Target, a DUF4279 domain-containing protein from Bacteroidota: MIEIDTHKVSLKFFDFDCLPDELTKELGLEPTRTALKGQEYYIGPENKRVKKTWKWNFWEHQITIVKKDFWIGNQIDDYIDQVIKPRQENIKNITSKCQSEFSIVQYLYDGCNPGLHFKSNRLKIIADIGAEIDIDIYVLGSEQIENKKRKNNEPQHNVYQTLLRSGLGIHAARC

Starting antibody Fv: VH: EVQLEQSGAELMKPGASVKISCKATGYPFTLAYIEWIKQRPGHSLEWIGEIYLGDLQPYYNEKVKGKVTFTADASSNTAYMQLSSLTSEDSAVYYCARTDPNGRYWGQGTTLTVSS VL: DIELTQSPATLSVTPGDSVSLSCRASQSVVFSLHWYQQKSHESPRLLIKYASNLESGIPSRFSGSGSGTDFTLSINSVETEDFGVYFCQQRNRRPYTFGGGTKLDIK

The two are predicted to dock like this:
């Protein structure tokens, strides 16, 4: 299997009282994942699945980029400008009543770190809608990343330890 | 504004293959879905499937699995649908549609006629 | 697959009349029901998203209502440009199926 850097960009809402579908209708934006508080789900491989329960109502719209010829900064800018900005007032209304994150997750194979850059006008948009920014970066070996792609794409808590094992490679490559 | 231009009408013989293109112009959101819809004369619309431009993963309606193949070229903003082993049942107008958070845009349609 | 049943198949009206078109799903699609207009020799045009959200540029005489399995498209005071075929589509579960259509004809 060819391993390619993968980037995920999401708008998330947590701990709201209404049904997730009401957020979909208000935003006019189809979510990629929703959940209800108390809903059960499983993680891990089929022979070691662990049952978990959602702690809150959850709504997420996520884009995934698996192309080497795209600059991730342009895609993040496009997401803010074309998904978030047109919906600012609707998102503000939602976030007045719940928690929200603008989330970036990166799975990087060769220590090639493209960096992240935000112009001040876009940072203002994120702040004005009442969302926090959450960033997870995985600089991982091919087997660990491959297993994670098969296991529902949730980030693992070992990102810090992976970066430490990479050593001086954090600044080694500019893509 | 986003516009979709499809390739022209096709007249094909049974057993052949055909490739229909769908090109987006304007400033489309690059991480969209390209959907394909079939409409036979006097019939409703039939959703064939889609391809996500972010990872180029296709999804096919089970009823057309093995009949169609979706591809896309992000650098040219063009998506393709290939139909194989054509029969008269494949005669229809085929639409592409581009779905992103800001809208759902339709191409003009491509008429395919399969004549024995 | 989720089946959508539209009724009536044909509806003949005079301009100025108000009409309602029905779409019923074989199982719940919650709010993920969308309405299209198709005129002769044209591609479909999106009218309404998520049961009731009017698409930009669509006249306010169009409205939608419903949730779950029963949905209605309403046209208040039909104009001559409104004649054509109307389709509903569910997008709750792949494949994103369409209804059989309702033809709106001049009486």
């Amino acid at each position: 299997m060819i391993e390619i850097d993968t980037h995920k960009v999401s708008l998330k809402f947590f701990d709201f009282d209404c049904l997730p579908d009401e957020l979909t209708k208000e935003l006019g934006l189809e979510p990629t994942r929703t959940a209800l508080k108390g809903q059960e789900y499983y993680i891990g491989p089929e022979n070691k699945r662990v049952k978990k329960t959602w702690k809150w109502n959850f709504w997420e719209h996520q884009i995934t980029i698996v192309k080497k010829d795209f600059w991730i900064g342009n895609q993040i800018d496009d997401y803010i400008d074309q998904v978030i900005k047109p919906r600012q007032e609707n998102i503000k209304n939602i976030t007045s009543k719940c928690q929200s994150e603008f989330s970036i997750v990166q799975y990087l194979y060769d220590g090639c770190n493209p960096g992240l850059h935000f112009k001040s006008n876009r940072l203002k948009i994120i702040a004005d809608i009442g969302a926090e920014i959450d960033i997870d970066i995985y600089v991982l070996g091919s087997e660990q990343i491959e297993n994670k792609k098969r296991k529902n794409n949730e980030p693992q808590h070992n990102v810090y330890q992976t970066l430490l094992r990479s050593g001086l490679g954090i600044h080694a490559a500019r893509c | 504004e986003v516009q979709l231009e499809q390739s022209g009408a096709e007249l094909m013989k049974p057993g052949a293959s055909v490739k229909i293109s769908c090109k987006a112009t304007g400033y489309p959101f690059t991480l969209a879905y390209i959907e394909w819809i079939k409409q036979r004369p006097g019939h409703s619309l039939e959703w064939i499937g889609e391809i996500y431009l972010g990872d180029l993963q296709p999804y096919y309606n089970e009823k057309v699995k093995g009949k169609v193949t979706f591809t896309a070229d992000a650098s040219s903003n063009t998506a393709y649908m290939q139909l194989s082993s054509l029969t008269s049942e494949d005669s229809a107008v085929y639409y592409c549609a581009r779905t992103d958070p800001n809208g759902r845009y339709w191409g003009q349609g491509t008429t395919l006629t399969v004549s024995s | 697959d989720i089946e959508l049943t539209q009724s009536p198949a044909t509806l003949s009206v005079t301009p100025g009349d108000s009409v309602s078109l029905s779409c019923r799903a074989s199982q719940s699609v919650v709010f993920s029901l969308h309405w299209y207009q198709q005129k002769s020799h044209e591609s479909p045009r999106l009218l309404i998203k998520y049961a009731s959200n009017l698409e930009s540029g669509i006249p306010s005489r169009f409205s939608g209502s419903g949730s779950g399995t029963d949905f209605t498209l309403s046209i208040n005071s039909v104009e001559t440009e409104d004649f054509g075929v109307y389709f509903c589509q569910q997008r709750n579960r792949r494949p994103y199926t369409f209804g059989g259509g309702t033809k709106l004809d001049i009486k």

The site spans target helix residues D21, E22, T24, K25, Q75, D78, Y79, Q82 and V83, strand residues I63 to I65, and loop residues L19, G28 to E30, V66, F70 and R87. Antibody residues are marked VH or VL and numbered sequentially along each chain; unmarked residues belong to the target.

Every structure and binding outcome here is a computer prediction, not a measurement. Each mutant is compared with the parent, the best design so far, beginning with a starting Fv that the model cannot place reliably.

## Mutant 1

Problem: What follows from VH L31G in CDR-H1 together with VH Y52P in CDR-H2?

Solution: The mutant is predicted to bind more weakly. Both changes remove bulky side chains and alter backbone flexibility, but neither design has a dependable pose, so contacts cannot explain the result. The parent stays.

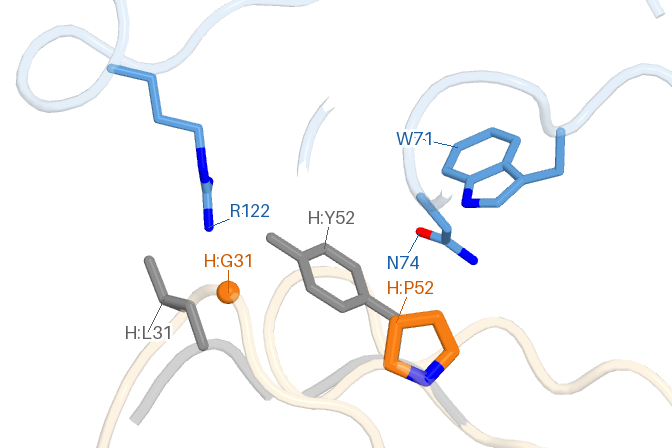
VH L31G and Y52P, overlaid on the mutant's pose near target W71, N74 and R122, with old side chains gray, new ones orange and target residues blue. Here and below, any dashes link polar atoms that lie close in one sampled model; the description keeps to bonds found in a majority of the models.

## Mutant 2

Problem: What does VH Y33K do in CDR-H1?

Solution: Predicted binding becomes far tighter. The previously unplaced antibody now docks, with VH K33 forming a salt bridge to E30. Lysine supplies a positive charge that tyrosine lacks, which probably anchors it at this acidic loop residue. This mutant becomes the parent.

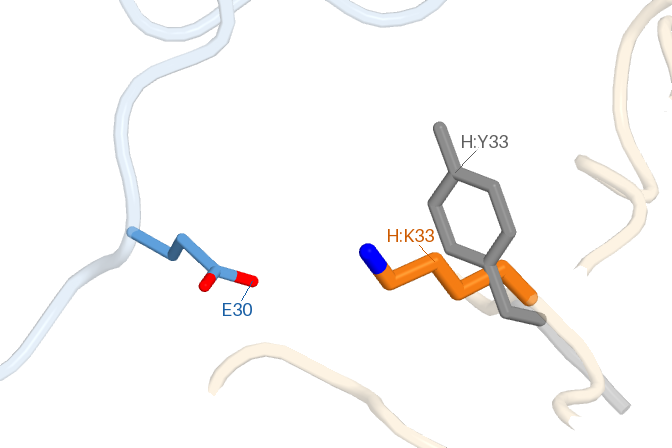
VH Y33K beside target E30.

## Mutant 3

Problem: How does VH G54D in CDR-H2 fare alongside VL F31L in CDR-L1?

Solution: The model expects weaker binding. In the parent, VH G54 makes a backbone-to-backbone hydrogen bond with V66, and VL F31 rests against D21 and K25. The mutant docks differently: VH D54 pairs with K25 but lies near the like charges of D21 and E22, while VL L31 meets I63. Either change could be responsible, and neither is kept.

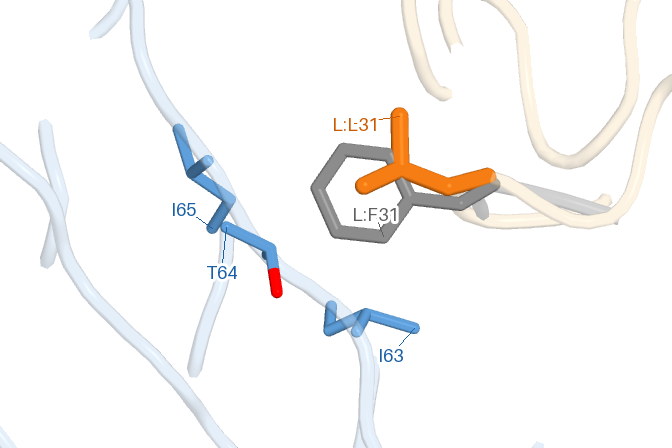
VL F31L, overlaid on the mutant's pose near target I63, T64 and I65.

## Mutant 4

Problem: What happens with VH K33D in CDR-H1 plus VH R104H in CDR-H3?

Solution: This pair is predicted to bind far more weakly, and no reliable pose remains. VH R104 has no consistent contact in the parent, whereas VH K33 pairs with E30. Putting an acid opposite that acid is the likelier cause, though it is not tested alone. The parent stands.

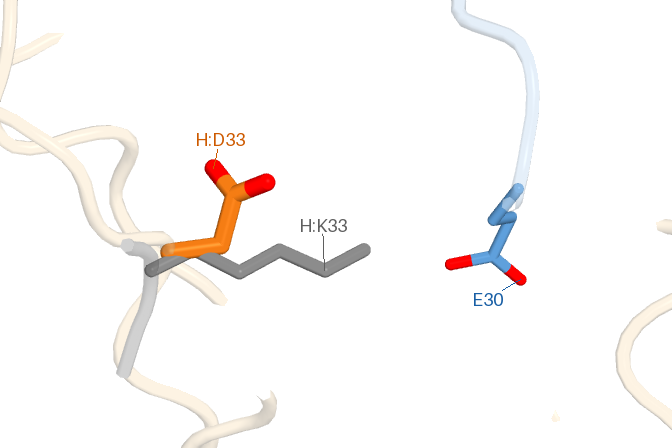
VH K33D, overlaid on the parent's pose beside target E30.

## Mutant 5

Problem: What is the effect of VH D55E in CDR-H2?

Solution: Computed binding is much weaker. VH D55 lies against T64 and V66 and hydrogen-bonds to T64 backbone to backbone; with glutamate, the docking becomes uncertain. The charge is unchanged, so the extra methylene may disturb the close fit along the target strand. Aspartate is retained.

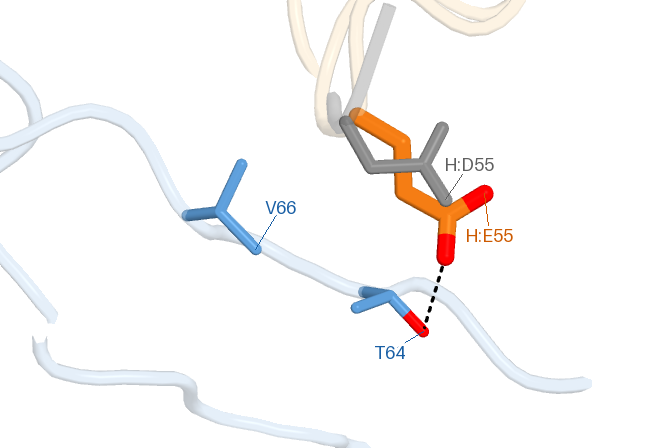
VH D55E with target T64 and V66.

## Mutant 6

Problem: How does the antibody respond to VL S52W in CDR-L2?

Solution: It is expected to bind far more weakly. VL S52 hydrogen-bonds to K25, while the tryptophan mutant has no trustworthy pose. A large ring without serine's hydroxyl is plausibly a poor partner for the lysine. The change is dropped.

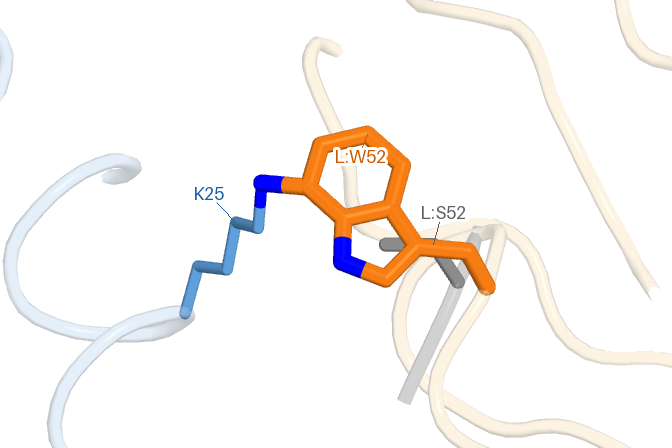
VL S52W near target K25.

## Mutant 7

Problem: What about VL S52N at the same position?

Solution: Predicted binding is again much weaker. The hydrogen bond to K25 disappears, and in a different pose VL N52 only grazes T64. Asparagine can form hydrogen bonds, so polarity alone seems insufficient here. The parent is unchanged.

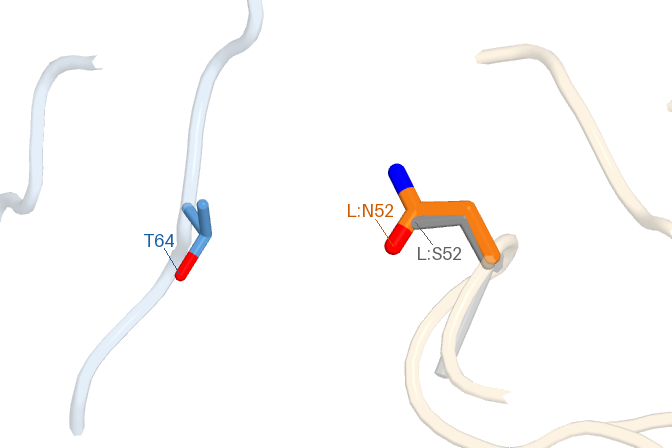
VL S52N, overlaid on the mutant's pose near target T64.

## Mutant 8

Problem: What comes of combining VH P28R and VH T30P in CDR-H1?

Solution: The mutant is modelled as binding far more weakly, with no settled pose. In the parent, VH P28 sits against D78 and Q82, while VH T30 touches I65 and F70 and hydrogen-bonds to Q75. Proline removes threonine's hydroxyl and constrains the backbone, but the bulky arginine could also be at fault. Both changes are discarded.

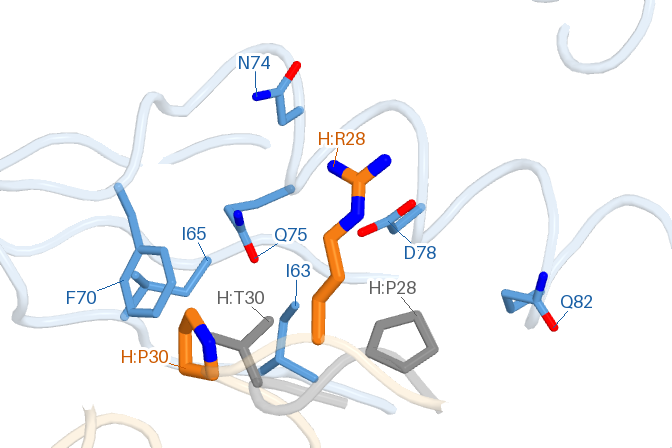
VH P28R and T30P, overlaid on the parent's pose near target I65, F70, Q75, D78 and Q82.

## Mutant 9

Problem: What results from VL S52D in CDR-L2 with VL Y96K in CDR-L3?

Solution: The combination is predicted to bind more tightly. VL D52 turns the hydrogen bond with K25 into a salt bridge, and VL K96 pairs with E30, where tyrosine had no steady contact. Elsewhere, VH N102 gains hydrogen bonds to R87 and the Q82 backbone, and VL R91 settles against E30.

Aspartate is about the size of asparagine, suggesting that charge matters at VL 52, but the two changes cannot be credited separately. Both enter the new parent.

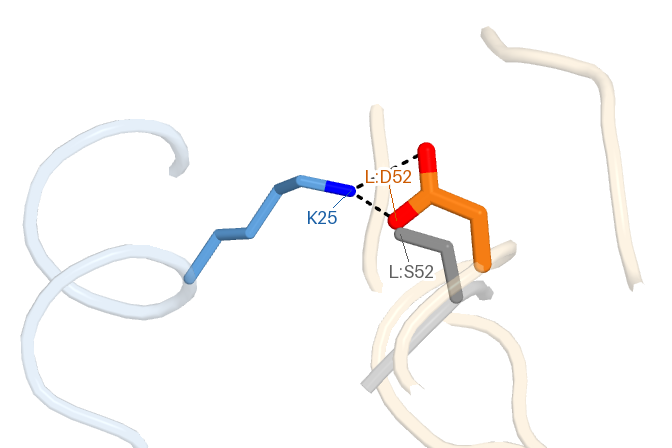
VL S52D with target K25.

## Mutant 10

Problem: How do VH Y52R in CDR-H2 and VL R91H in CDR-L3 affect binding?

Solution: Together they weaken it in the prediction. VH 52 makes no lasting contact as either residue. VL R91 lies against E30 in a salt bridge, whereas the shorter, mostly neutral histidine offers only a hydrogen bond. The bridges from VH K33 and VL K96 to E30 also vanish, as does the VH N102 bond to R87. Disruption around E30 is a likely explanation, and the parent stays.

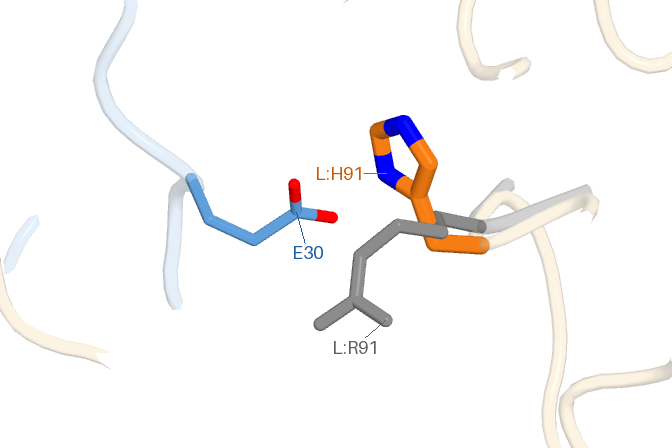
VL R91H beside target E30.

## Mutant 11

Problem: What is the outcome of VH P28H in CDR-H1 plus VL N53T in CDR-L2?

Solution: Tighter binding is predicted. VH H28 keeps proline's contacts with D78 and Q82 and adds a hydrogen bond to D78, which proline cannot donate. VL 53 only brushes K25 before and after. Nearby, VH T30 gains contact with I65 while VH Y27 loses contact with Q82. Histidine looks the likelier contributor, although it is not isolated. Both changes are carried forward.

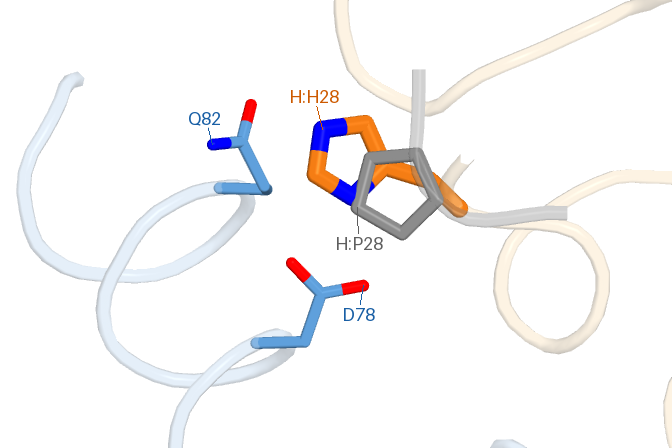
VH P28H with target D78 and Q82.

## Mutant 12

Problem: What does VL D52Y do in CDR-L2?

Solution: The mutant is computed to bind much more weakly. The salt bridge to K25 is lost and the antibody shifts, leaving VL Y52 in marginal contact with T64. As with tryptophan, a bulky neutral ring seems ill suited to this spot. Aspartate stays.

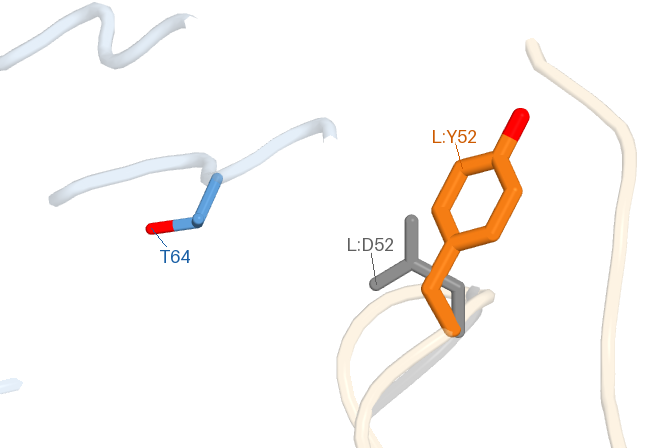
VL D52Y, overlaid on the mutant's pose near target T64.

## Mutant 13

Problem: How does VL Y50P fare in CDR-L2?

Solution: Far weaker binding is expected. VL Y50 covers T24, K25 and G28, whereas proline makes no steady contact and the pose changes. Losing the broad aromatic surface probably matters, and proline may also distort the loop. The parent is kept.

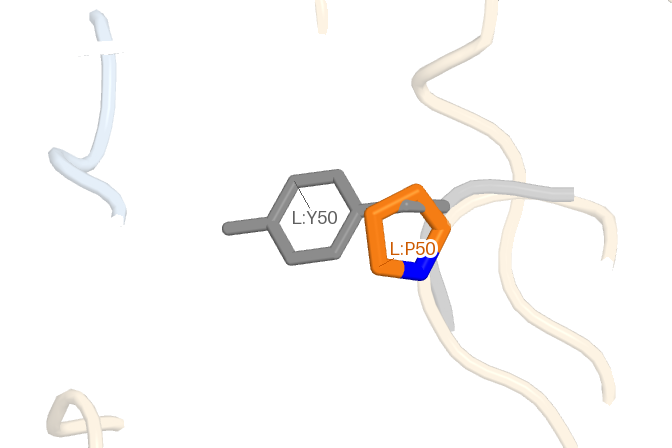
VL Y50P, overlaid on the mutant's pose, with no target residue close enough to draw.

## Mutant 14

Problem: What happens when VL F31I in CDR-L1 accompanies VL R91H in CDR-L3?

Solution: The pair is predicted to bind more weakly. VL F31 lies against E22 and K25, but isoleucine meets D21 instead. VL H91 scarcely reaches E30, forfeiting arginine's salt bridge, and VL Y50 loses contact with K25 and G28. Both the packing and the charge pairing may contribute. Neither change is kept.

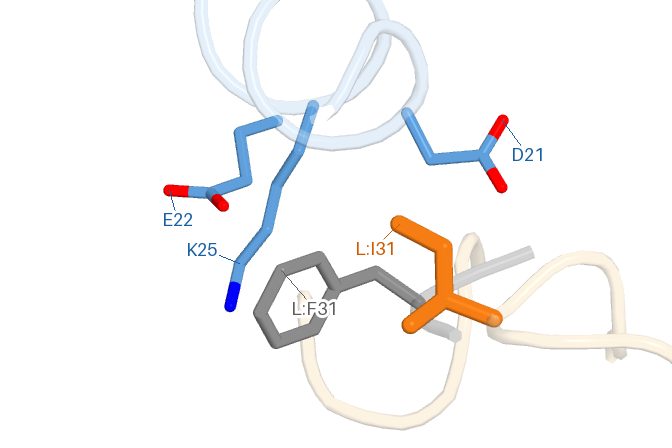
VL F31I near target D21, E22 and K25.

## What the target wants

Mutant 11 is the best design, carrying VH P28H and Y33K with VL S52D, N53T and Y96K. It docks confidently and is predicted to bind far more tightly than the starting Fv.

Final design: VH: EVQLEQSGAELMKPGASVKISCKATGYHFTLAKIEWIKQRPGHSLEWIGEIYLGDLQPYYNEKVKGKVTFTADASSNTAYMQLSSLTSEDSAVYYCARTDPNGRYWGQGTTLTVSS VL: DIELTQSPATLSVTPGDSVSLSCRASQSVVFSLHWYQQKSHESPRLLIKYADTLESGIPSRFSGSGSGTDFTLSINSVETEDFGVYFCQQRNRRPKTFGGGTKLDIK

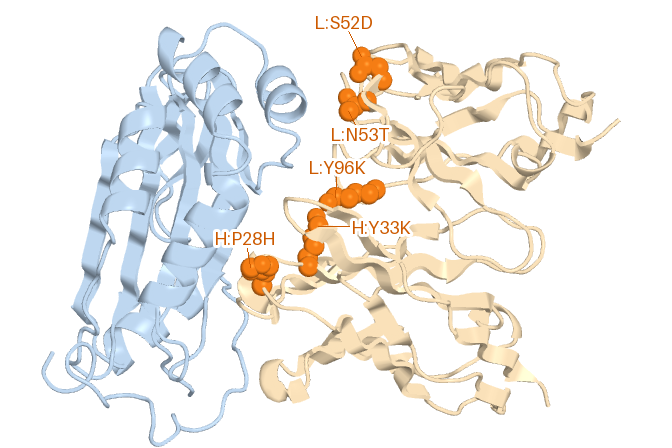
The final complex, with the target pale blue, the binder pale orange and side chains that differ from the start as orange spheres.

The predictions favor complementary charges: long basic side chains at VH K33 and VL R91 for E30, and a short acid at VL D52 for K25. VL K96 is less certain, since its salt bridge is not among the final design's steady contacts. Aromatic rings at VL F31 and Y50 suit the surface around K25.

In CDR-H1, the models favor hydrogen-bonding side chains at VH H28 for D78 and VH T30 for Q75, with hydrophobic VH L31 against I63 and Y79. Compact VH G54 and D55 pair their backbones with V66 and T64. In CDR-H3, VH P101 rests on L29 and V83, and polar VH N102 bonds to Q82 and R87.

The predictions argue against a longer acid at VH 55, asparagine or aromatic rings at VL 52, and proline at VL 50. With less certainty, because these changes come in pairs, they also disfavor acids at VH 33 and 54, proline at VH 30, aliphatic residues at VL 31 and histidine at VL 91.